# A nanobody against a P-II nitrogen regulator

A lysine projects from a glutamate-rich helix of a bacterial P-II family nitrogen regulator, a positive charge among acidic neighbors. This helix, a second helix and an adjoining loop form the site for a 122-residue nanobody. Every structure and effect described here is computed rather than measured.

Target: MKEIKAYIRRDEINEVVEKLQAAGAPGVSVIEIHPVGYGYEANRFEPHAARLVDRYRHLAIVKLEIMCGDEQVNTLLEVVQSSCRTDNPGDGMLFVSDVVDAVRIRDGVRGQQALRGGRTVATVKPVA

Starting nanobody: QVQLVESGGGLVQAGGSLRLSCAASGSISNIIDMGWYRQAPGKQRELVAVIYSSGLAVYADSVEGRSTISSDNAKNTVYLQLSSLKPEDTAVYYCNAKVKLPSPYGLKKHYWGQGTQVTVSS

Structure prediction before any mutation:
Amino acid sequence: MKEIKAYIRRDEINEVVEKLQAAGAPGVSVIEIHPVGYGYEANRFEPHAARLVDRYRHLAIVKLEIMCGDEQVNTLLEVVQSSCRTDNPGDGMLFVSDVVDAVRIRDGVRGQQALRGGRTVATVKPVA
Amino acid sequence: QVQLVESGGGLVQAGGSLRLSCAASGSISNIIDMGWYRQAPGKQRELVAVIYSSGLAVYADSVEGRSTISSDNAKNTVYLQLSSLKPEDTAVYYCNAKVKLPSPYGLKKHYWGQGTQVTVSS
């Protein structure tokens, strides 16, 4: 099993999640973040905005977490990279890590079978 | 700027097939991907299929196994072959191109065709 961590522009969320579902992703978690570093400071910054999130609105990045089978990794990476690539700063980052085990809380099923819940669609919505 | 022209829609009996075409023109070197979406009356527009410049194609569950998206780079044209058509496939089908804009911040824009009606009778 693998975890894919994808840091992408916020305006890509709905499209990328839809395409990941079509590519067979077992599920997608969408996580609001406030990134610092990784070259995000090279993007436009609005220092006069009253709220922190509004000061970085052109740098609005979200994190996606995708737990998947080893066989799915390359396809899901390509979906995200191809969908988000513009050859500009802020296109995002992809990381892949090993997942040594998974446990489905409902019934205690372990391992890769725990990802098979009969649903392939993530229902996580963007935070308003 | 990108212009998209769809063709190939029409009336077809259930179980039939259609091939939709989308010709792209204008600033086509900036295209990231192309695809097909559809919208039935009273429904939201939904993804049908998308093809990336790599040749990777992904399909919505509703059409997987019954559709093929392909490209002809020489003609800057993307095709959607639909088969085993059902009345539920009745919709306006829209071609879409995702295009990167000239910006240091990675701005993108979707261009849409005018749509082509597909009607599947039972």
């Amino acid at each position: 099993m693998k975890e894919i961590k994808a840091y992408i522009r916020r305006d890509e969320i709905n499209e990328v999640v839809e395409k990941l579902q079509a590519a067979g992703a077992p599920g997608v978690s969408v996580i609001e973040i406030h990134p610092v570093g990784y070259g995000y400071e090279a993007n436009r910054f609005e220092p006069h905005a009253a709220r922190l999130v509004d000061r970085y609105r052109h740098l609005a990045i979200v994190k996606l977490e995708i737990m998947c089978g080893d066989e799915q990794v390359n396809t899901l990476l390509e979906v995200v990279q191809s969908s988000c690539r513009t050859d500009n700063p802020g296109d995002g980052m992809l990381f892949v890590s090993d997942v040594v085990d998974a446990v489905r809380i409902r019934d205690g099923v372990r391992g890769q079978q725990a990802l098979r819940g009969g649903r392939t669609v993530a229902t996580v919505k963007p935070v308003a | 700027q990108v212009q998209l022209v769809e063709s190939g829609g029409g009336l077809v009996q259930a179980g039939g097939s259609l091939r939709l075409s989308c010709a792209a023109s204008g600033s086509i070197s900036n295209i990231i991907d192309m695809g097909w979406y559809r919208q039935a009356p009273g429904k939201q527009r939904e993804l049908v299929a998308v093809i990336y410049s790599s040749g990777l194609a992904v399909y919505a569950d509703s059409v997987e196994g019954r559709s093929t998206i392909s490209s002809d780079n020489a003609k800057n044209t993307v095709y959607l072959q639909l088969s085993s058509l059902k009345p539920e496939d009745t919709a306006v089908y829209y071609c879409n191109a995702k295009v990167k804009l000239p910006s240091p911040y990675g701005l993108k824009k979707h261009y849409w065709g005018q749509g082509t009606q597909v009607t599947v009778s039972s």

Numbering is sequential along each chain and follows no antibody scheme. The target's lysine, Lys19, forms a salt bridge with the nanobody's Asp33 and rests against its Leu47 and Val50. The nanobody's second hypervariable loop, CDR2, reaches the helix bearing the target's Glu78 and Ser82, while CDR3 meets the target's Glu12, Glu15 and the loop around Thr86. All substitutions are in the nanobody, and each mutant is compared with the parent, the best design up to that point.

## Tyrosine 52 to serine, lysine 100 to glutamate

Changing tyrosine 52 to serine and lysine 100 to glutamate is predicted to destabilize the complex severely. In the parent, Tyr52 of CDR2 lies against the target's Ser82 and hydrogen-bonds to Ser83, while Lys100 of CDR3 rests on the target's Thr86 and pairs with Asp87. The mutant cannot be placed reliably on the target. Losing the ring and bringing a negative charge toward Asp87 are both plausible causes.

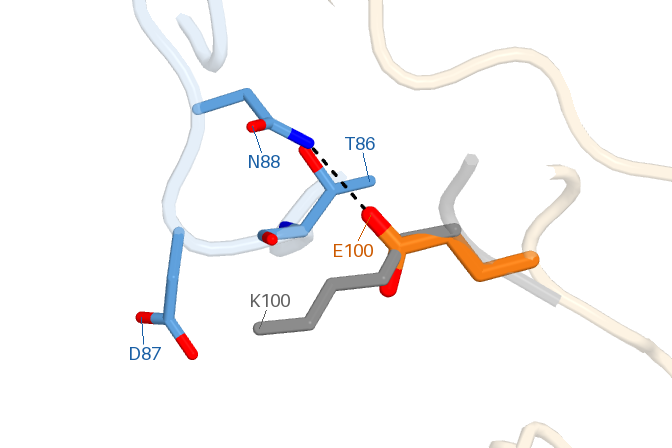
Lysine 100 to glutamate by the target's Thr86, Asp87 and Asn88, with the old side chain gray, the new one orange and target residues blue. Here and below, any dashes link polar atoms that lie close in one sampled model; the discussion ignores those that don't recur across predictions.

## Leucine 56 to isoleucine, lysine 100 to arginine

Introducing leucine 56 to isoleucine with lysine 100 to arginine is expected to lower binding sharply. The parent's Leu56, in CDR2, leans on the target's Glu78, and the mutant yields no dependable complex. Arginine keeps the charge that complements the target's Asp87, whereas isoleucine moves a branch next to the backbone. The altered shape may be at fault, but neither change is isolated here.

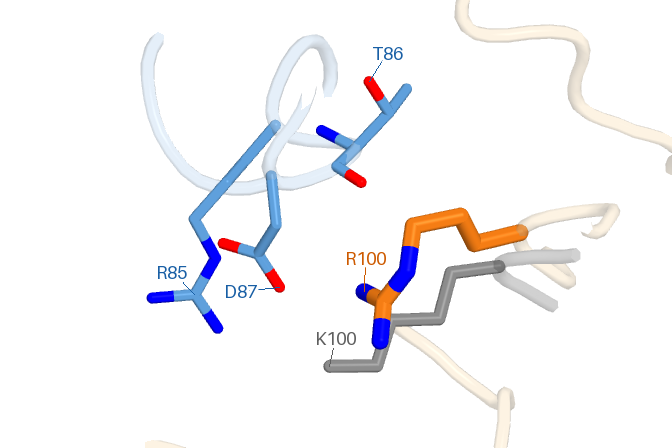
Lysine 100 to arginine by the target's Arg85, Thr86 and Asp87.

## Valine 58 to serine, glycine 106 to asparagine

Predicted binding after valine 58 to serine and glycine 106 to asparagine is about the same. Serine takes over valine's CDR2 contact with the target's Ala22 and Ala23, and position 106 of CDR3 only grazes the target with either residue. Other contacts rearrange: the nanobody's Leu56 gains the target's Thr75, for example, while its Val50 loses Lys19. The parent is retained.

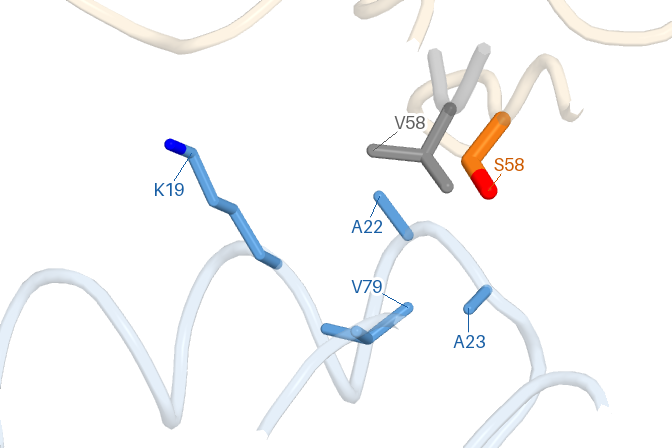
Valine 58 to serine by the target's Lys19, Ala22, Ala23 and Val79.

## Tyrosine 52 to asparagine

Tyrosine 52 to asparagine weakens predicted affinity. Asparagine still touches the target's Ser82 and exchanges the hydrogen bond to Ser83 for bonds to Glu78 and Ser82. Polar groups must shed water to form such bonds, so the net return can be small. The broad aromatic ring probably contributes more than the amide can replace.

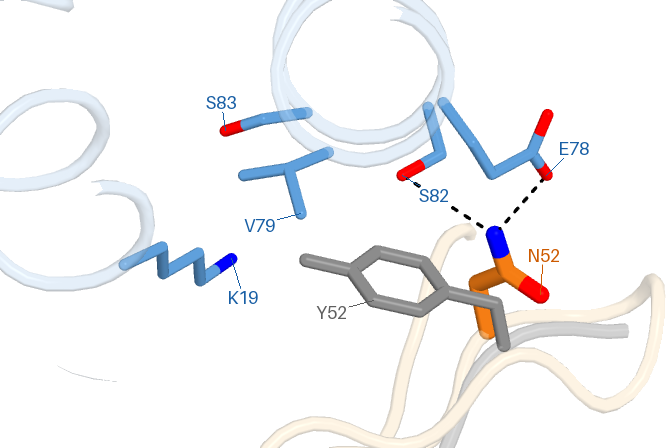
Tyrosine 52 to asparagine by the target's Lys19, Glu78, Val79, Ser82 and Ser83.

## Leucine 56 to valine

Leucine 56 to valine destabilizes the modelled complex. Both side chains touch the target's Glu78, so no lost partner accounts for the result. Valine is shorter and branches at its beta carbon, as isoleucine does, and it may cover this part of the helix less well.

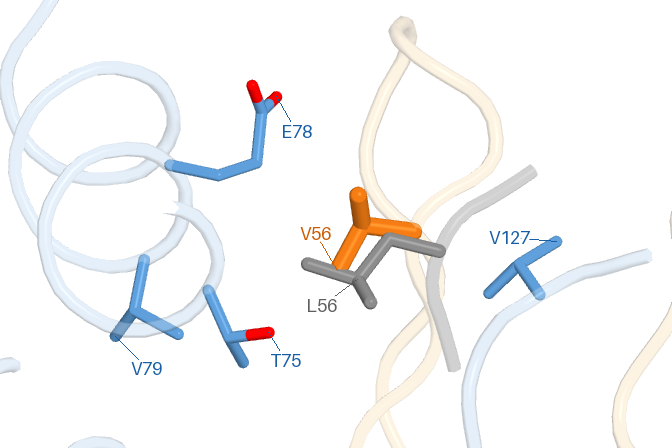
Leucine 56 to valine by the target's Thr75, Glu78, Val79 and Val127.

## Lysine 100 to arginine, lysine 108 to leucine

Introducing lysine 100 to arginine with lysine 108 to leucine is expected to raise binding, and this mutant becomes the parent. Arg100 keeps the contacts with the target's Thr86 and Asp87 and also lies along Arg85, despite their like charges. Lys108, also in CDR3, pairs with the target's Glu12 and touches Thr86, but sits close to the positive Arg9. Leucine gives up both the salt bridge and the repulsion and settles against Cys84 and Thr86.

Elsewhere, the nanobody's Ile32 and Leu56 gain the target's Ser82 and Thr75, respectively, while its Tyr52, Ser103 and Tyr105 lose hydrogen bonds. Better nonpolar contact may outweigh the polar losses, although the gain cannot be assigned to either substitution alone.

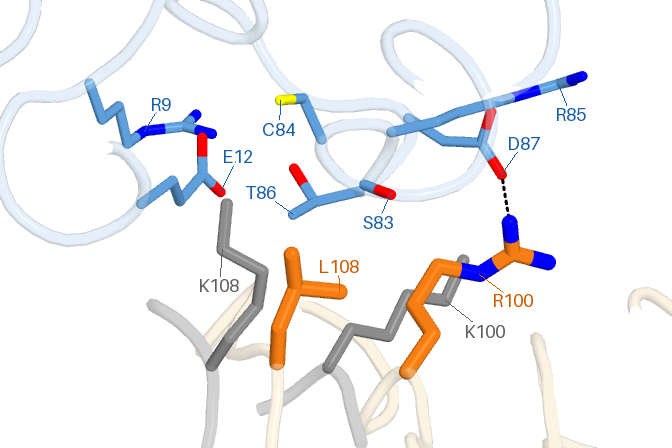
Lysine 108 to leucine and lysine 100 to arginine by the target's Arg9, Glu12 and Ser83 through Asp87.

## Tyrosine 105 to arginine

Computed binding after tyrosine 105 to arginine is essentially the same, and the parent stands. Tyr105 of CDR3 has no persistent contact in this parent, and arginine only brushes the target's Asn88. The position seems too peripheral for its chemistry to matter much.

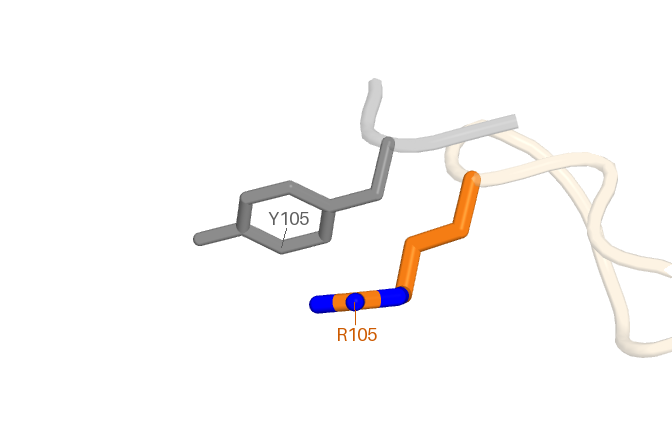
Tyrosine 105 to arginine, with no target residue close enough to be drawn.

## Arginine 100 to serine

Arginine 100 to serine greatly weakens predicted affinity. Arginine spans the target's Arg85 and Thr86 and pairs with Asp87, whereas the serine mutant has no well-defined binding position. Serine lacks both reach and charge, and either could matter for holding this loop.

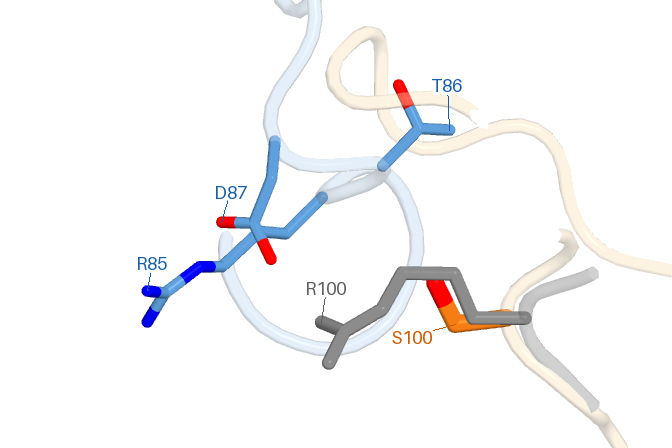
Arginine 100 to serine, laid onto the parent's pose by the target's Arg85, Thr86 and Asp87.

## Lysine 98 to glutamine

Lysine 98 to glutamine is predicted to destabilize the complex severely. Lys98 of CDR3 forms a salt bridge with the target's Glu15 and a hydrogen bond to the backbone of Ser83. With glutamine, no trustworthy arrangement emerges. Since glutamine can still donate hydrogen bonds, the positive charge is probably what counts, even with the target's Lys19 nearby.

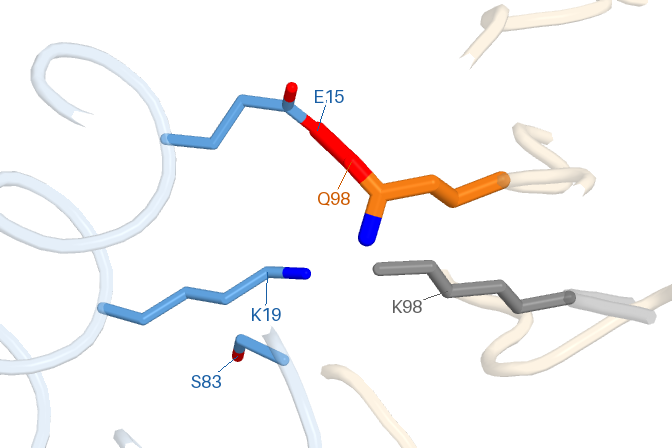
Lysine 98 to glutamine by the target's Glu15, Lys19 and Ser83.

## Valine 50 to tyrosine

Introducing valine 50 to tyrosine is expected to lower binding sharply. Tyrosine touches the target's Lys19 as valine does, but the nanobody shifts and its Ile32 loses contact with the target's Ser82. The ring appears too large for this CDR2 position.

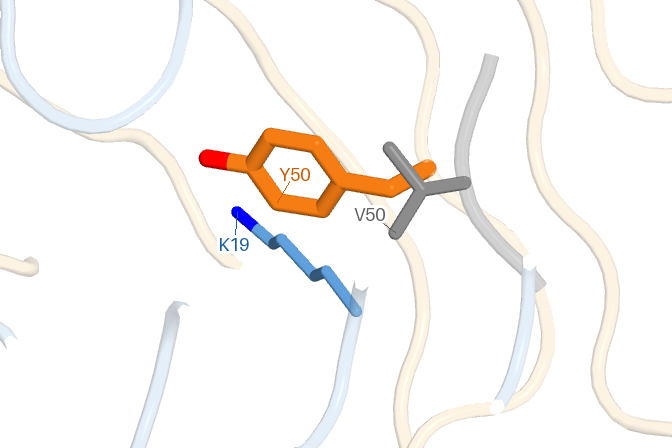
Valine 50 to tyrosine by the target's Lys19.

## Serine 54 to arginine

Predicted binding after serine 54 to arginine is far weaker. Ser54 of CDR2 hydrogen-bonds to the target's Glu78. Arginine could in principle pair with that carboxylate, yet the mutant finds no convincing fit. A distance suited to a short hydroxyl may leave no room for a long side chain.

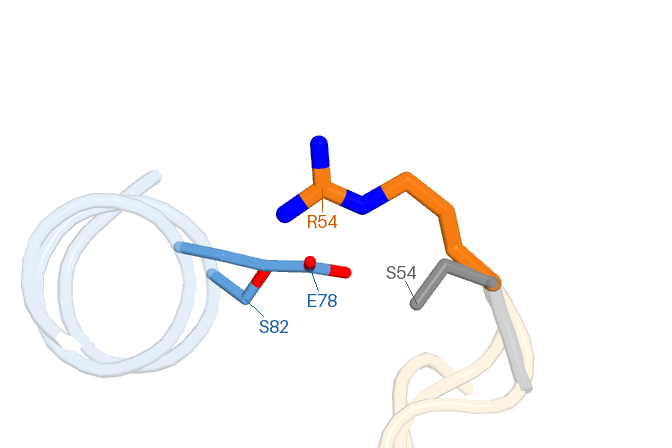
Serine 54 to arginine, laid onto the parent's pose by the target's Glu78 and Ser82.

## Tyrosine 52 to phenylalanine, tyrosine 59 to leucine

Tyrosine 52 to phenylalanine with tyrosine 59 to leucine leaves predicted affinity about as it is, so neither is kept. Phenylalanine covers the target's Val79 and Ser82, as tyrosine does in this parent. Position 59 of CDR2 only skims the target's Ala22 with either side chain. The substitutions could each be neutral, or their effects could cancel.

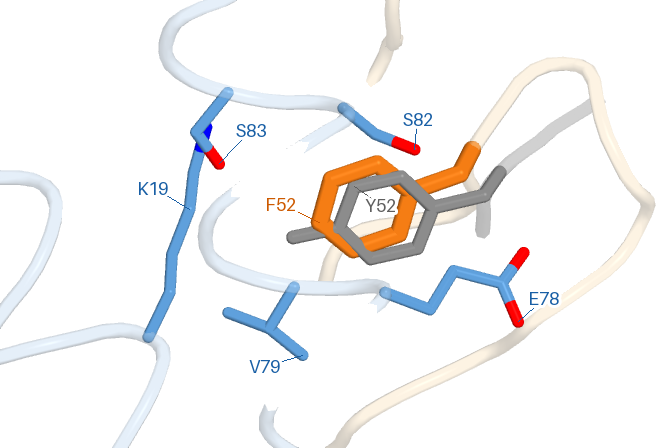
Tyrosine 52 to phenylalanine by the target's Lys19, Glu78, Val79, Ser82 and Ser83.

## Leucine 56 to glycine, serine 103 to tyrosine

Leucine 56 to glycine with serine 103 to tyrosine strongly destabilizes the modelled complex, leaving the nanobody's placement uncertain. Glycine removes the side chain that covers the target's Thr75 and Glu78, while Ser103 of CDR3 has no lasting contact to lose. The missing leucine is the likelier cause, though the added ring may contribute.

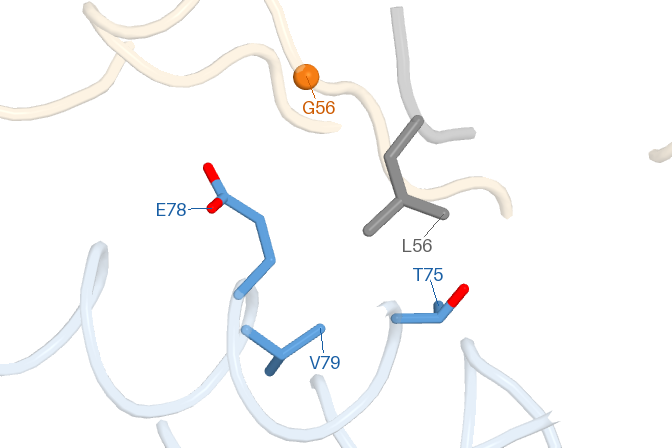
Leucine 56 to glycine by the target's Thr75, Glu78 and Val79.

## Leucine 56 to glutamine

Introducing leucine 56 to glutamine is expected to lower binding greatly, and no reliable complex results. Glutamine is similar in size but brings a polar amide to where leucine meets the target's Thr75 and Glu78. Together with the valine mutant, this suggests that both nonpolar character and shape matter.

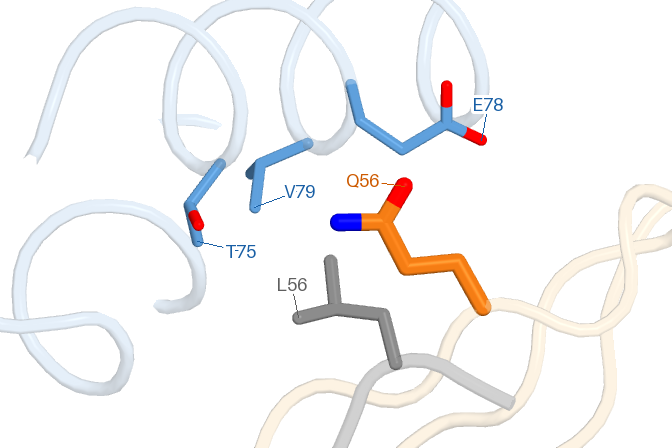
Leucine 56 to glutamine by the target's Thr75, Glu78 and Val79.

## Valine 58 to threonine, arginine 100 to proline

Computed binding after valine 58 to threonine and arginine 100 to proline is far weaker, with no settled orientation. Threonine resembles the valine that rests on the target's Ala22 and Ala23. Proline removes arginine's contacts with the target's Arg85, Thr86 and Asp87 and constrains the backbone. Given the serine result at position 100, proline is the stronger suspect.

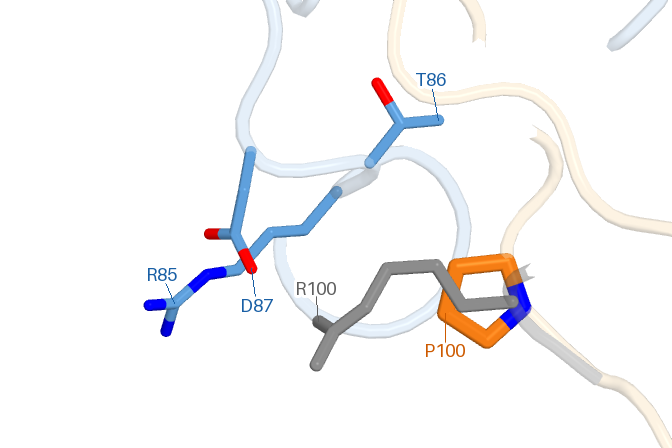
Arginine 100 to proline, laid onto the parent's pose by the target's Arg85, Thr86 and Asp87.

## Arginine 100 to glycine, leucine 108 to methionine

Arginine 100 to glycine with leucine 108 to methionine greatly weakens predicted affinity, and the mutant cannot be positioned with confidence. Methionine could plausibly replace leucine against the target's Cys84 and Thr86, but glycine offers nothing toward Arg85 or Asp87. Losing arginine may be explanation enough, and methionine's own effect remains unknown.

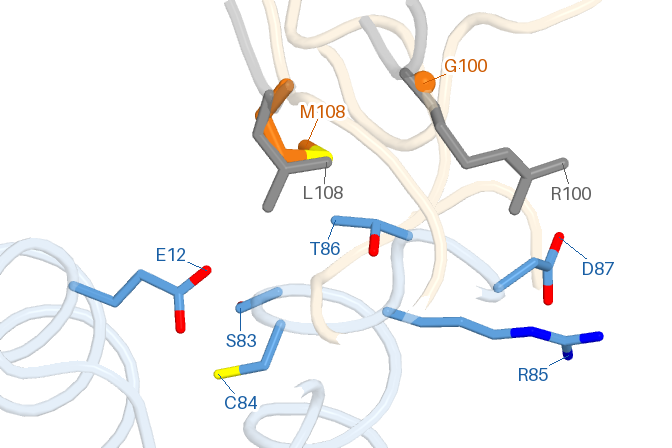
Arginine 100 to glycine and leucine 108 to methionine, laid onto the parent's pose by the target's Glu12 and Ser83 through Asp87.

## Tyrosine 52 to phenylalanine

Tyrosine 52 to phenylalanine alone is predicted to stabilize the complex, and the substitution is kept. The ring still lies on the target's Val79 and Ser82, so the contacts do not explain the gain. Tyrosine's hydroxyl no longer bonds to the target's Ser83 in this parent, and removing it may avoid the cost of burying an unpaired polar group. The comparison also suggests that tyrosine 59 to leucine offsets this benefit in the double mutant.

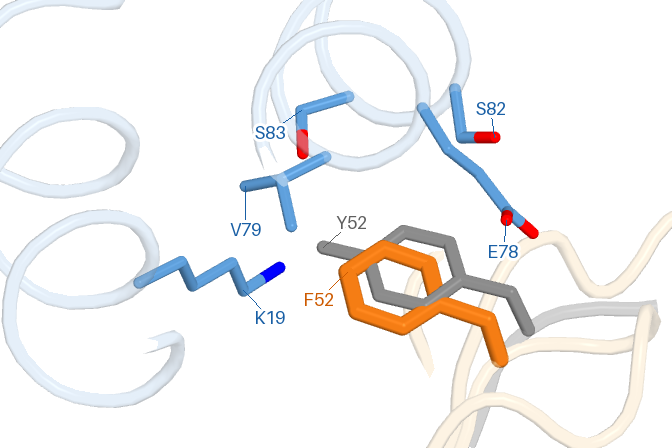
Tyrosine 52 to phenylalanine by the target's Lys19, Glu78, Val79, Ser82 and Ser83.

## The resulting design

The best design carries tyrosine 52 to phenylalanine, lysine 100 to arginine and lysine 108 to leucine. Its interface is modelled with confidence, and its predicted binding is far stronger than that of the starting nanobody.

Final nanobody: QVQLVESGGGLVQAGGSLRLSCAASGSISNIIDMGWYRQAPGKQRELVAVIFSSGLAVYADSVEGRSTISSDNAKNTVYLQLSSLKPEDTAVYYCNAKVRLPSPYGLLKHYWGQGTQVTVSS

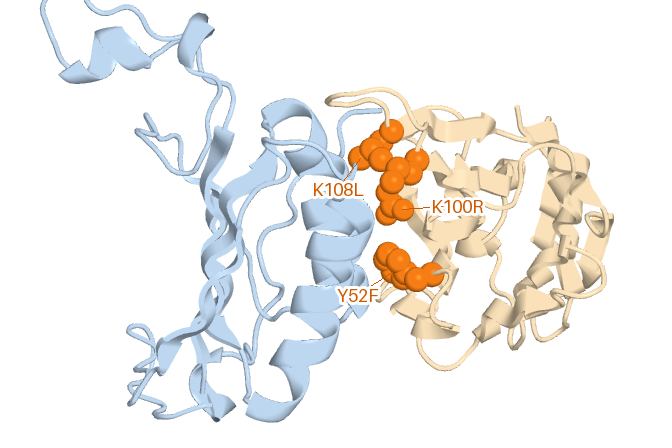
The final complex, with the target pale blue, the nanobody pale orange and the side chains that differ from the start as orange spheres.

## What the target asks of a binder

Along the target's first helix, the predictions favor a positive Lys98 opposite Glu15 and a compact Val50 against Lys19. The nanobody's Asp33, Leu47 and His110 also engage this helix, but their preferences are untested. Along the second helix, the favored residues are a nonpolar ring at position 52 over the target's Val79 and Ser82, a small hydrogen-bond donor at 54 for Glu78, and leucine at 56 against Thr75 and Glu78.

At the target's loop, the predictions favor a long, basic residue at position 100, with arginine there accompanied by leucine at 108. In the final model Arg100 touches the target's Thr86 but no longer shows the salt bridge to Asp87, so its reach may matter as much as its charge.

Position 105 appears permissive, and positions 58 and 106 tolerate at least one joint change. The predictions argue against bulk at 50 or 54, a small polar residue at 52, a shorter or polar residue at 56, loss of charge at 98, and a short side chain at 100.